# Antibody Fv mutations against a C-type lectin domain-containing protein

Target, a C-type lectin domain-containing protein from the mojavensis species complex: MPNRWYRLGGRWTALWLSIGMLVGLQLAHGMRCKVPYEKVQNDYCYFIADEEPLASSFSNFCYQDKRTSRVCLDSDAEMRVLADHLYASGYQNGTRFWSAGHRWPGDLQFYWNYFGRARSINYTNWLAGEPSSGMGRNCVLLTLQAGELFMSTESCYTRAVDICEQLLSNEPTVMH

Starting Fv, with heavy (HC) and light (LC) chains each numbered sequentially: VH: EVQLVESGGGLVQPKGSLKLSCAASGFYFMNSIFNWVRQAPGKGLEWVARIRALYKNYVTYYADSVKDRFTISRDDSQSMLYLQMNNLKTEDTAMYYCVRRRPPYWGQGTSVTVSS VL: DIQMTQSPASLSASVGETVTITCRASGNIDDDLAWFQQKQGKSPQLLVYNADRLADGVPSRFSGSGSGTQYSLKINSLQPEDFGSYYCQHDGDSHYTFGGGTKLEIK

Backbone model:
Amino acid sequence: MPNRWYRLGGRWTALWLSIGMLVGLQLAHGMRCKVPYEKVQNDYCYFIADEEPLASSFSNFCYQDKRTSRVCLDSDAEMRVLADHLYASGYQNGTRFWSAGHRWPGDLQFYWNYFGRARSINYTNWLAGEPSSGMGRNCVLLTLQAGELFMSTESCYTRAVDICEQLLSNEPTVMH
Amino acid sequence: EVQLVESGGGLVQPKGSLKLSCAASGFYFMNSIFNWVRQAPGKGLEWVARIRALYKNYVTYYADSVKDRFTISRDDSQSMLYLQMNNLKTEDTAMYYCVRRRPPYWGQGTSVTVSS
Amino acid sequence: DIQMTQSPASLSASVGETVTITCRASGNIDDDLAWFQQKQGKSPQLLVYNADRLADGVPSRFSGSGSGTQYSLKINSLQPEDFGSYYCQHDGDSHYTFGGGTKLEIK
């Protein structure tokens, strides 16, 4: 006599696979960037504020929402993703952008203003001769060059384009 | 790779109408500011119109020479820029370029001839 | 409105010569100036932006300079491929303003 709940096991397996696929699709569908931020490599939300008036480091344009910040580069991989994205968009070598990087006057340690909170900078990619030891050069610019984004110290009054980043949304597209 | 491809040019009689299109690809169209620029045969470059991005409420600007006759518009879902040209005059005869403002990129142009 | 006055309108030069093209703005444009090259039957191509920054792939014999209301494009050691038309451009808040152009011809 054939084992009938052997067939039930098969149906249970098919049910589990269907449920797992639906949940996976719903979660992936919910991860996105809010306008005007662009999703890059499914990992990052960036907004290049090239059409805004040039900003000093004191601008809070990128900090109008607790989920937004000036860009913080935490790895060589992230730096290359952003550099590739800028080139693909048509930005040229020598273009300069504000990052979230700074140091307090008289301090040697650099910090990201990471979504409104200080976080020590561990990854660096300095231009040759940077960081400057000069007084008054306490804010970190990024320069697009030769496939990379290089860091340099500048006066915080320097005018440049902001690059903002946004935390990916955890909310599904069909619910809050 | 950034591409801007203009189309819709042709021969049209004075007081006629024509709609130019520009198909964009290879960049995030929604945040870009676009222009139309024209060049009459053997002449210099003349700015025609500009349209800003959605987060700037699609504000538009026009050269005085085309104001009230031309309308710039965009469709972000299809990455398309348009120029509706009405009441055309012979002085509107030109090559028309679709131009992304920043970083700058120029299409190859589409030719418009307004002639009896 | 800013007006751009470009000179000369026409220029003849030989291969190997150095030439300078100028643009004068009717008011201060804060280095918000670009230079474009246009070859016969082609769209304009960016050479210089922000007055003195060379676009990617542009030979180093090209250079931009100037500030305020006075700007120049210099082409050292002209090559055969440099002949064509040149335009300066100011990118204002609402619109572009172009210089009248310079036709650079082989002597």

None of these binders was made or assayed, so all structures and binding effects are predictions.

## HC I33Y, HC L54Y and LC D93Y

The first candidate combined HC I33Y, HC L54Y and LC D93Y, and was predicted to stabilize the complex greatly relative to the starting Fv. In CDR-H1, HC I33 had rested against target E51. The tyrosine kept that contact and also hydrogen-bonded to E51 through its own backbone. In CDR-H2, HC L54 had lacked a lasting partner, whereas Y54 reached target V35, a nonpolar surface suited to an aromatic ring. LC position 93, in CDR-L3, had no consistent contact as either residue.

Nearby, HC R101 settled against target E51, while HC R102 lost its salt bridge to that residue. The added HC contacts plausibly explained the gain, though no mutation was tried alone. This candidate became the current lead.

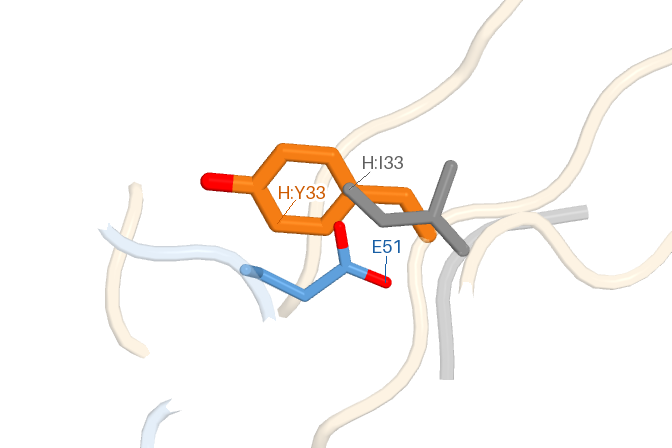
HC I33Y beside target E51, with the old side chain in gray, the new one in orange and target residues in blue. These views use one predicted model apiece and draw its polar contacts as dashes; the discussion ignores those that don't recur across predictions.

## HC S32F, HC N57L and LC Y49I

Introducing HC S32F, HC N57L and LC Y49I was predicted to destabilize the complex severely, and the model could not place the Fv reliably. In the current lead, HC S32 only grazed target E51, HC N57 had no regular partner, and the framework residue LC Y49 brushed target Q92, N93 and T95. Such light contacts did not explain the result, although a bulky phenylalanine may have crowded CDR-H1. The mutations were dropped.

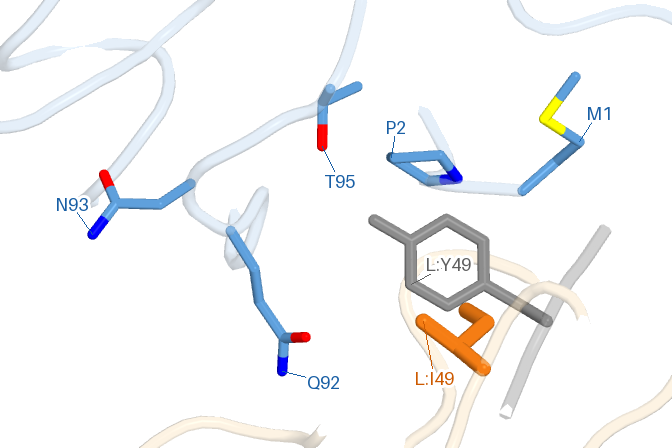
LC Y49I with target M1, P2, Q92, N93 and T95.

## HC N31L, HC P103V and LC D56H

With HC N31L, HC P103V and LC D56H, the complex was predicted to be far less stable than with the current lead, which was kept. No dependable binding mode emerged.

HC N31 in CDR-H1 had hydrogen-bonded to the backbone of target P36 and leaned on F47, and a leucine side chain cannot form that bond. HC P103 in CDR-H3 had lain against target G90 and Y91, where its ring may also have fixed the loop's shape. LC D56 in CDR-L2 had touched target Q92, bonding to it through its own backbone, and had also bonded to the backbone of N93. Any of these could have been the costly change.

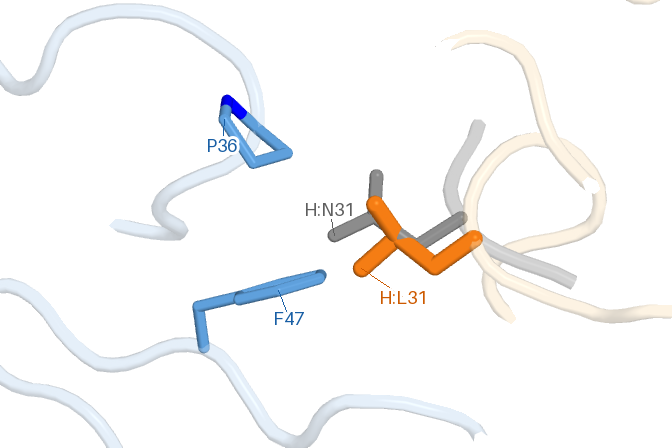
HC N31L next to target P36 and F47.

## HC Y54W, HC R102K and LC D56A

HC Y54W, HC R102K and LC D56A together were predicted to destabilize the complex strongly, leaving its geometry uncertain. HC R102 in CDR-H3 had lain along target D50 and E51 and hydrogen-bonded to the D50 backbone. Lysine keeps the charge but lacks arginine's flat, hydrogen-bonding guanidinium group. Tryptophan may have been too large for the HC Y54 site on target V35, and alanine removed the LC D56 carboxylate beside target Q92 and N93. None was carried forward.

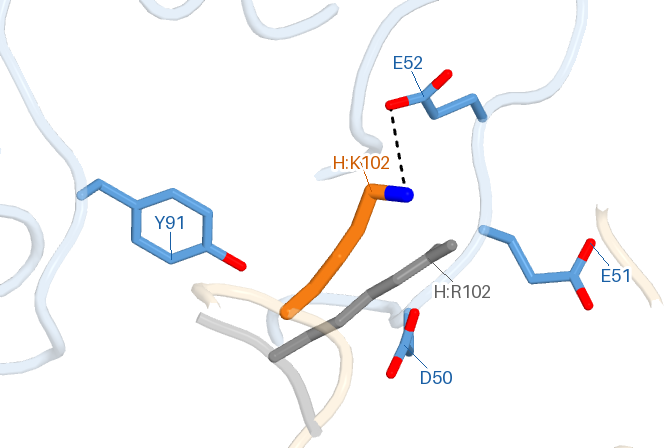
HC R102K with target D50, E51, E52 and Y91.

## HC M30L, HC N57D and LC R53I

The candidate carrying HC M30L, HC N57D and LC R53I was predicted to destabilize the complex. HC L30 kept methionine's contact with target V35 and added P36, while HC position 57 still had no regular partner. In CDR-L2, LC I53 stayed against target G94 but lost arginine's hydrogen bond to its backbone. Elsewhere, HC R102 gained a salt bridge to target D50.

The lost hydrogen bond, or the extra negative charge offered to an acidic site, may have outweighed the new contacts. The current lead stayed.

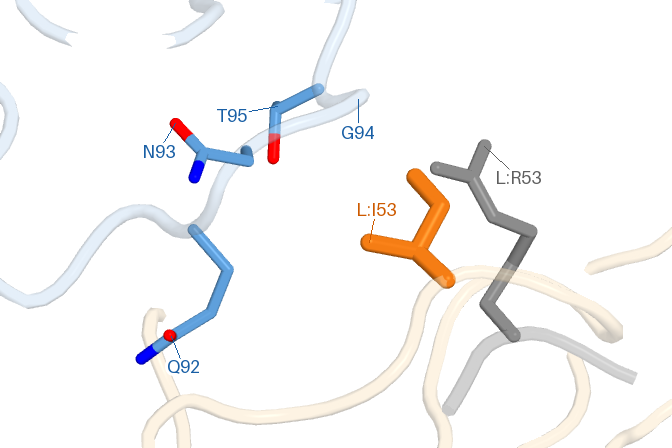
LC R53I alongside target Q92, N93, G94 and T95.

## HC R102H, HC P103S and LC Y49T

A large destabilization was predicted for HC R102H, HC P103S and LC Y49T, and the candidate, which had no trustworthy placement, was set aside. Histidine is shorter than arginine and mostly neutral, so it probably suited target D50 and E51 less well. Serine removed the proline ring that had met target G90 and Y91, possibly loosening CDR-H3. LC Y49 had only skimmed the target, but both candidates that replaced it fared badly, so a role for it remained possible.

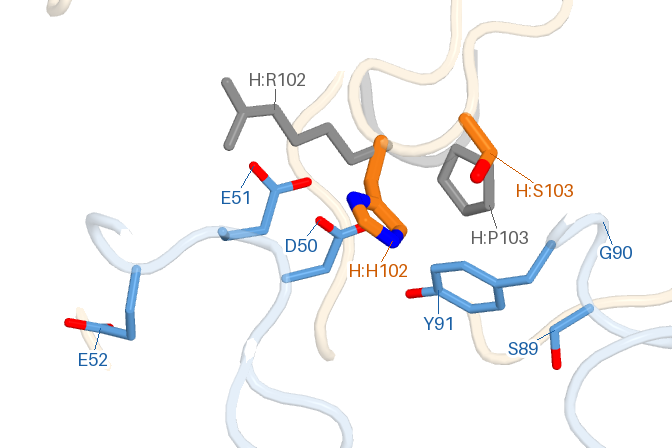
HC R102H and HC P103S, overlaid on the current lead's pose, with target D50, E51, E52, S89, G90 and Y91.

## HC K56R and LC G92D

Pairing HC K56R with LC G92D was predicted to stabilize the complex. In CDR-H2, HC R56 preserved the salt bridge that lysine had made with target E52. Arginine can engage a carboxylate over a broader face, which may have improved the pairing. LC position 92, in CDR-L3, had no consistent target contact before or after.

HC R102 also gained a salt bridge to target D50, but that bridge had appeared in an earlier, less favorable candidate and so was no guarantee of improvement. Both mutations entered the current lead, with their separate contributions unresolved.

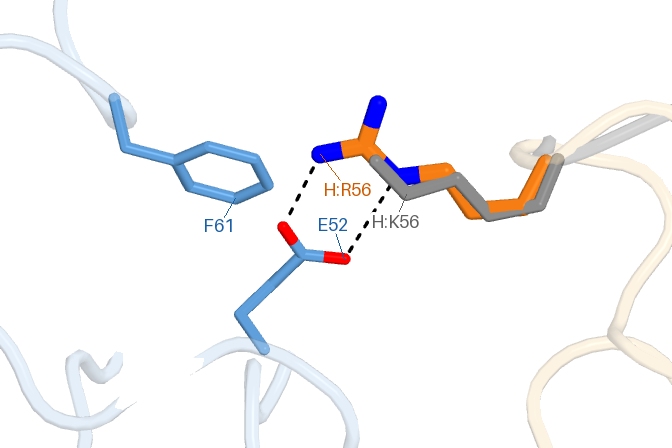
HC K56R near target E52 and F61.

## HC Y28V and LC D56N

HC Y28V with LC D56N was predicted to destabilize the complex sharply, and no clear binding mode was found. HC Y28 in CDR-H1 had rested on target E38, which the much shorter valine might not reach. Asparagine nearly matches the shape of LC D56, but it loses the charge and swaps a hydrogen-bond acceptor for a donor, which could have upset the bond to the target N93 backbone. Neither mutation was kept.

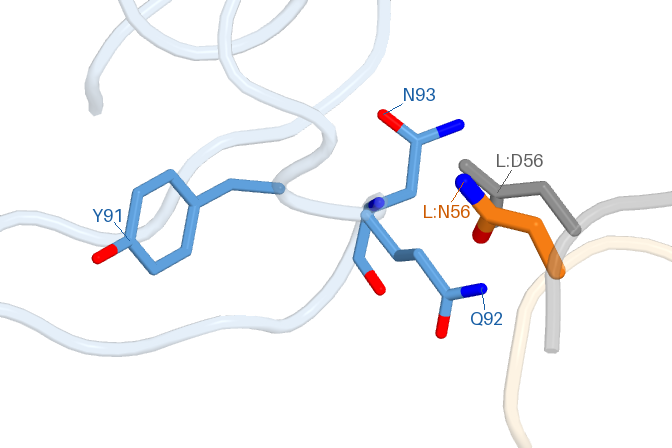
LC D56N with target Y91, Q92 and N93.

## HC Y28F, HC R56K and HC R100S

For HC Y28F, HC R56K and HC R100S, the prediction was a much less stable complex. HC F28 still met target E38, and the restored HC K56 still formed a salt bridge with E52. In CDR-H3, however, HC S100 lost arginine's hydrogen bond to the backbone of target S89 and found no replacement.

The Fv shifted. HC Y33 lost its backbone bond to target E51, and the close fits of HC Y55 against target E52 and HC R101 against target E51 disappeared. This suggested that HC R100 had helped hold the Fv in position, though it was not changed alone. The current lead was retained.

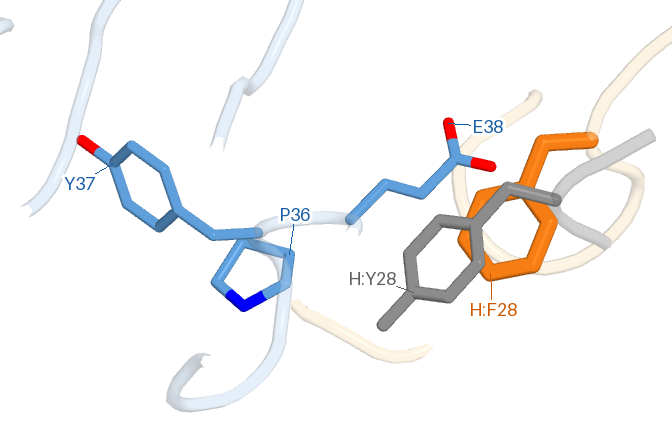
HC Y28F beside target P36, Y37 and E38.

## HC N31Y, HC Y54L and LC D56S

Combining HC N31Y, HC Y54L and LC D56S was predicted to destabilize the complex heavily, and the Fv could not be positioned with confidence. Tyrosine put a large ring where the compact HC N31 amide had bonded to the target P36 backbone. HC Y54L restored a leucine that had made no lasting contact with target V35 in the starting Fv. Serine, though polar, is shorter than LC D56 and may have fallen short of target N93. The candidate was discarded.

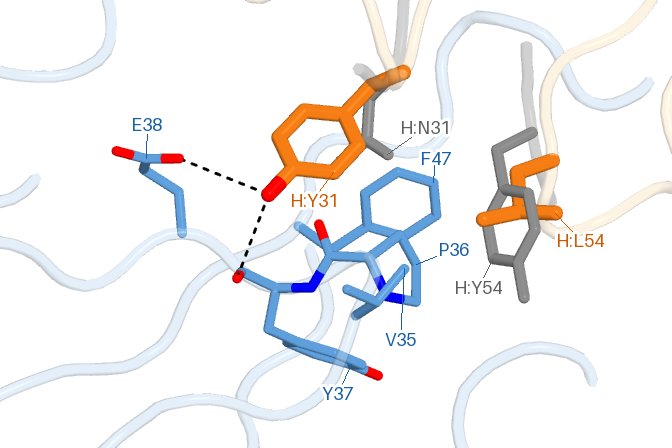
HC N31Y and HC Y54L with target V35, P36, Y37, E38 and F47.

## HC Y28H, HC Y33H and HC R100A

HC Y28H, HC Y33H and HC R100A were jointly predicted to destabilize the complex. HC H28 stayed against target E38 and gained a hydrogen bond to it. HC H33 still touched target E51 but lost the backbone bond, and HC A100 no longer reached target S89.

The Fv moved, and HC R101 lost its close fit against target E51, HC R102 its bridge to D50, and HC P103 its contact with G90. As with serine, a short residue at HC position 100 came with a displaced Fv, supporting an anchoring role for the arginine. The current lead was unchanged.

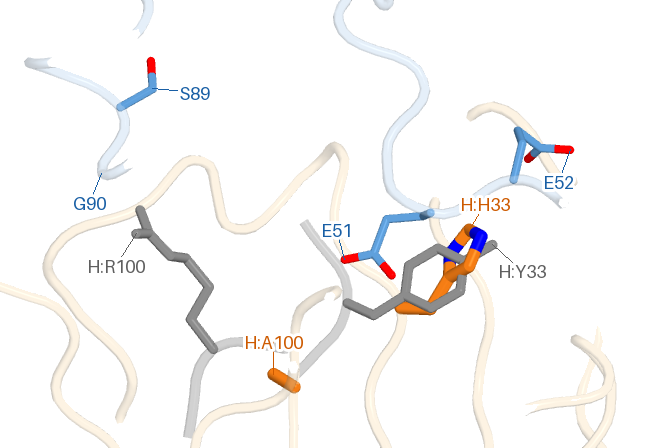
HC Y33H and HC R100A with target E51, E52, S89 and G90.

## HC R100Y and LC D56V

The pair HC R100Y and LC D56V was predicted to make the complex far less stable, with no credible placement, and was not adopted. Tyrosine is large but lacks arginine's flexibility and charge, so it may have been unable to bond to the target S89 backbone. Valine placed a branched, nonpolar side chain against the polar target residues Q92 and N93. Bulk at HC position 100 was apparently not enough, at least alongside the LC change.

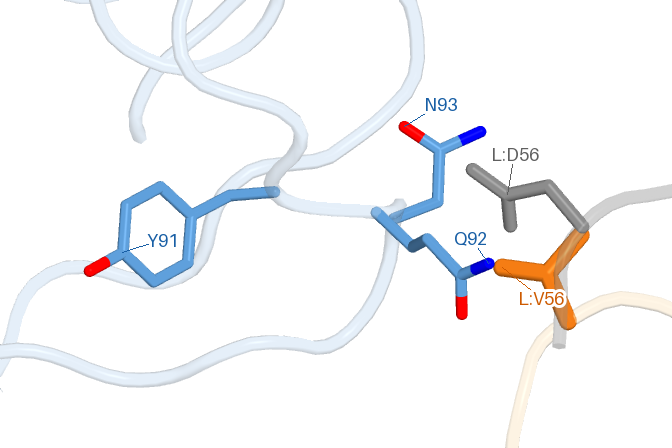
LC D56V next to target Y91, Q92 and N93.

## HC R101A and LC D56N

When HC R101A was combined with LC D56N, a major destabilization was predicted, and the binding mode was unresolved. HC R101 in CDR-H3 had lain against target E51, forming a salt bridge with its side chain and a hydrogen bond with its backbone. Alanine's methyl group can make neither bond. Because LC D56N had already appeared in another strongly disfavored candidate, the loss could not be assigned to the alanine alone. Both were dropped.

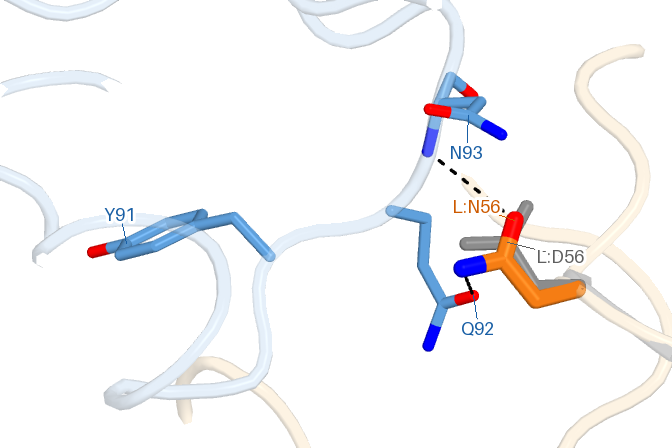
LC D56N shown with target Y91, Q92 and N93.

## HC N31L and HC Y55S

HC N31L plus HC Y55S was predicted to destabilize the complex greatly, and the model settled on no reliable arrangement. HC Y55 in CDR-H2 had covered target P36, F47 and E52 and hydrogen-bonded to E52. Serine keeps a hydroxyl but has neither the reach nor the ring. Since HC N31 had also met target P36 and F47, the pair probably weakened the same patch from both loops. The current lead stood.

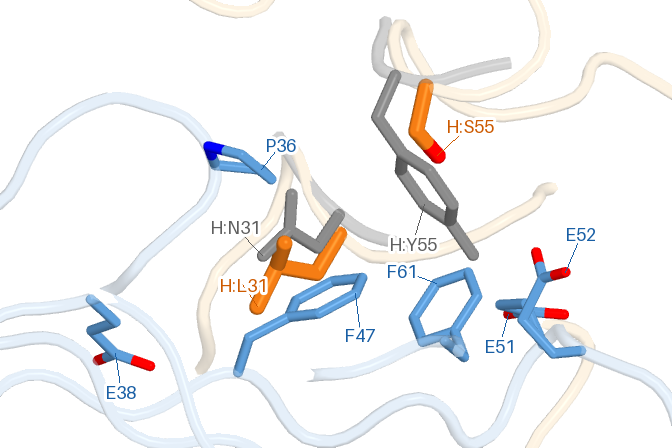
HC Y55S and HC N31L, superimposed on the current lead's pose, with target P36, E38, F47, E51, E52 and F61.

## HC N31D, HC Y55D and LC A55P

The set of HC N31D, HC Y55D and LC A55P was predicted to destabilize the complex severely and gave no dependable placement. Aspartate at HC position 31 keeps asparagine's shape but cannot normally donate a hydrogen bond, which the target P36 carbonyl needs. HC Y55D removed the ring and put a negative charge near target E52, where repulsion was likely. LC A55 had only grazed target Q92, but proline could have distorted the backbone next to LC D56. The mutations were not kept.

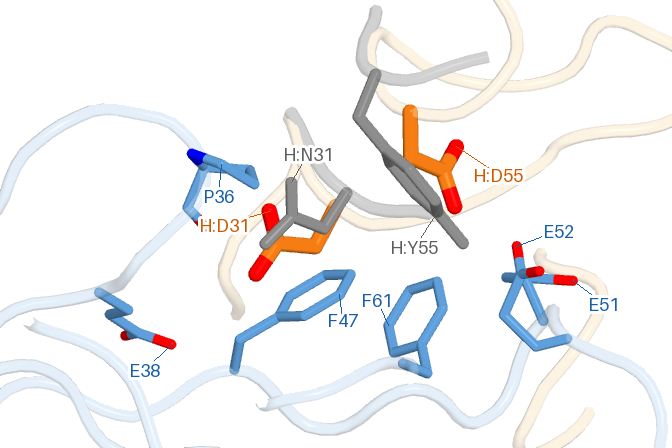
HC Y55D and HC N31D, laid over the current lead's pose, with target P36, E38, F47, E51, E52 and F61.

## Final design

The best design carried HC I33Y, HC L54Y, HC K56R, LC G92D and LC D93Y. It was predicted to form a much more stable complex than the starting Fv, although confidence in the modelled interface was only moderate.

Final Fv: VH: EVQLVESGGGLVQPKGSLKLSCAASGFYFMNSYFNWVRQAPGKGLEWVARIRAYYRNYVTYYADSVKDRFTISRDDSQSMLYLQMNNLKTEDTAMYYCVRRRPPYWGQGTSVTVSS VL: DIQMTQSPASLSASVGETVTITCRASGNIDDDLAWFQQKQGKSPQLLVYNADRLADGVPSRFSGSGSGTQYSLKINSLQPEDFGSYYCQHDDYSHYTFGGGTKLEIK

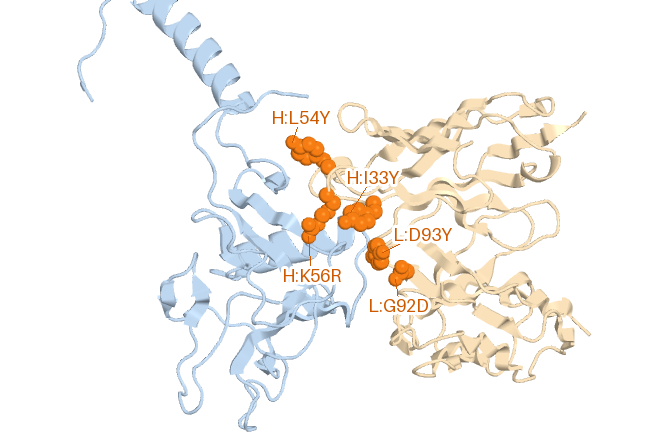
The whole final complex, with the target in pale blue, the binder in pale orange and side chains that differ from the start as orange spheres.

## What the predictions favored

Every candidate changed several residues, so these preferences are inferences. At the acidic target loop of D50, E51 and E52, the predictions favored arginines at HC 56, 101 and 102, with HC Y33 against target E51. On the nonpolar patch of target V35, P36 and F47, they favored tyrosines at HC 54 and 55, beside HC M30 and a compact hydrogen-bond donor at HC N31. A ring at HC 28 maintained contact with target E38.

Along target S89 to G94, the favored designs bonded to the target backbone through HC R100, LC D56 and LC R53, while HC P103 fitted against target G90 and Y91. Every candidate that replaced LC D56, HC N31 or HC R100 was predicted to be less stable.

The predictions argued against shortening or neutralizing the CDR-H3 arginines, trading backbone hydrogen bonds for nonpolar contact, removing the HC Y55 ring, and placing acidic side chains against the target's acidic loop.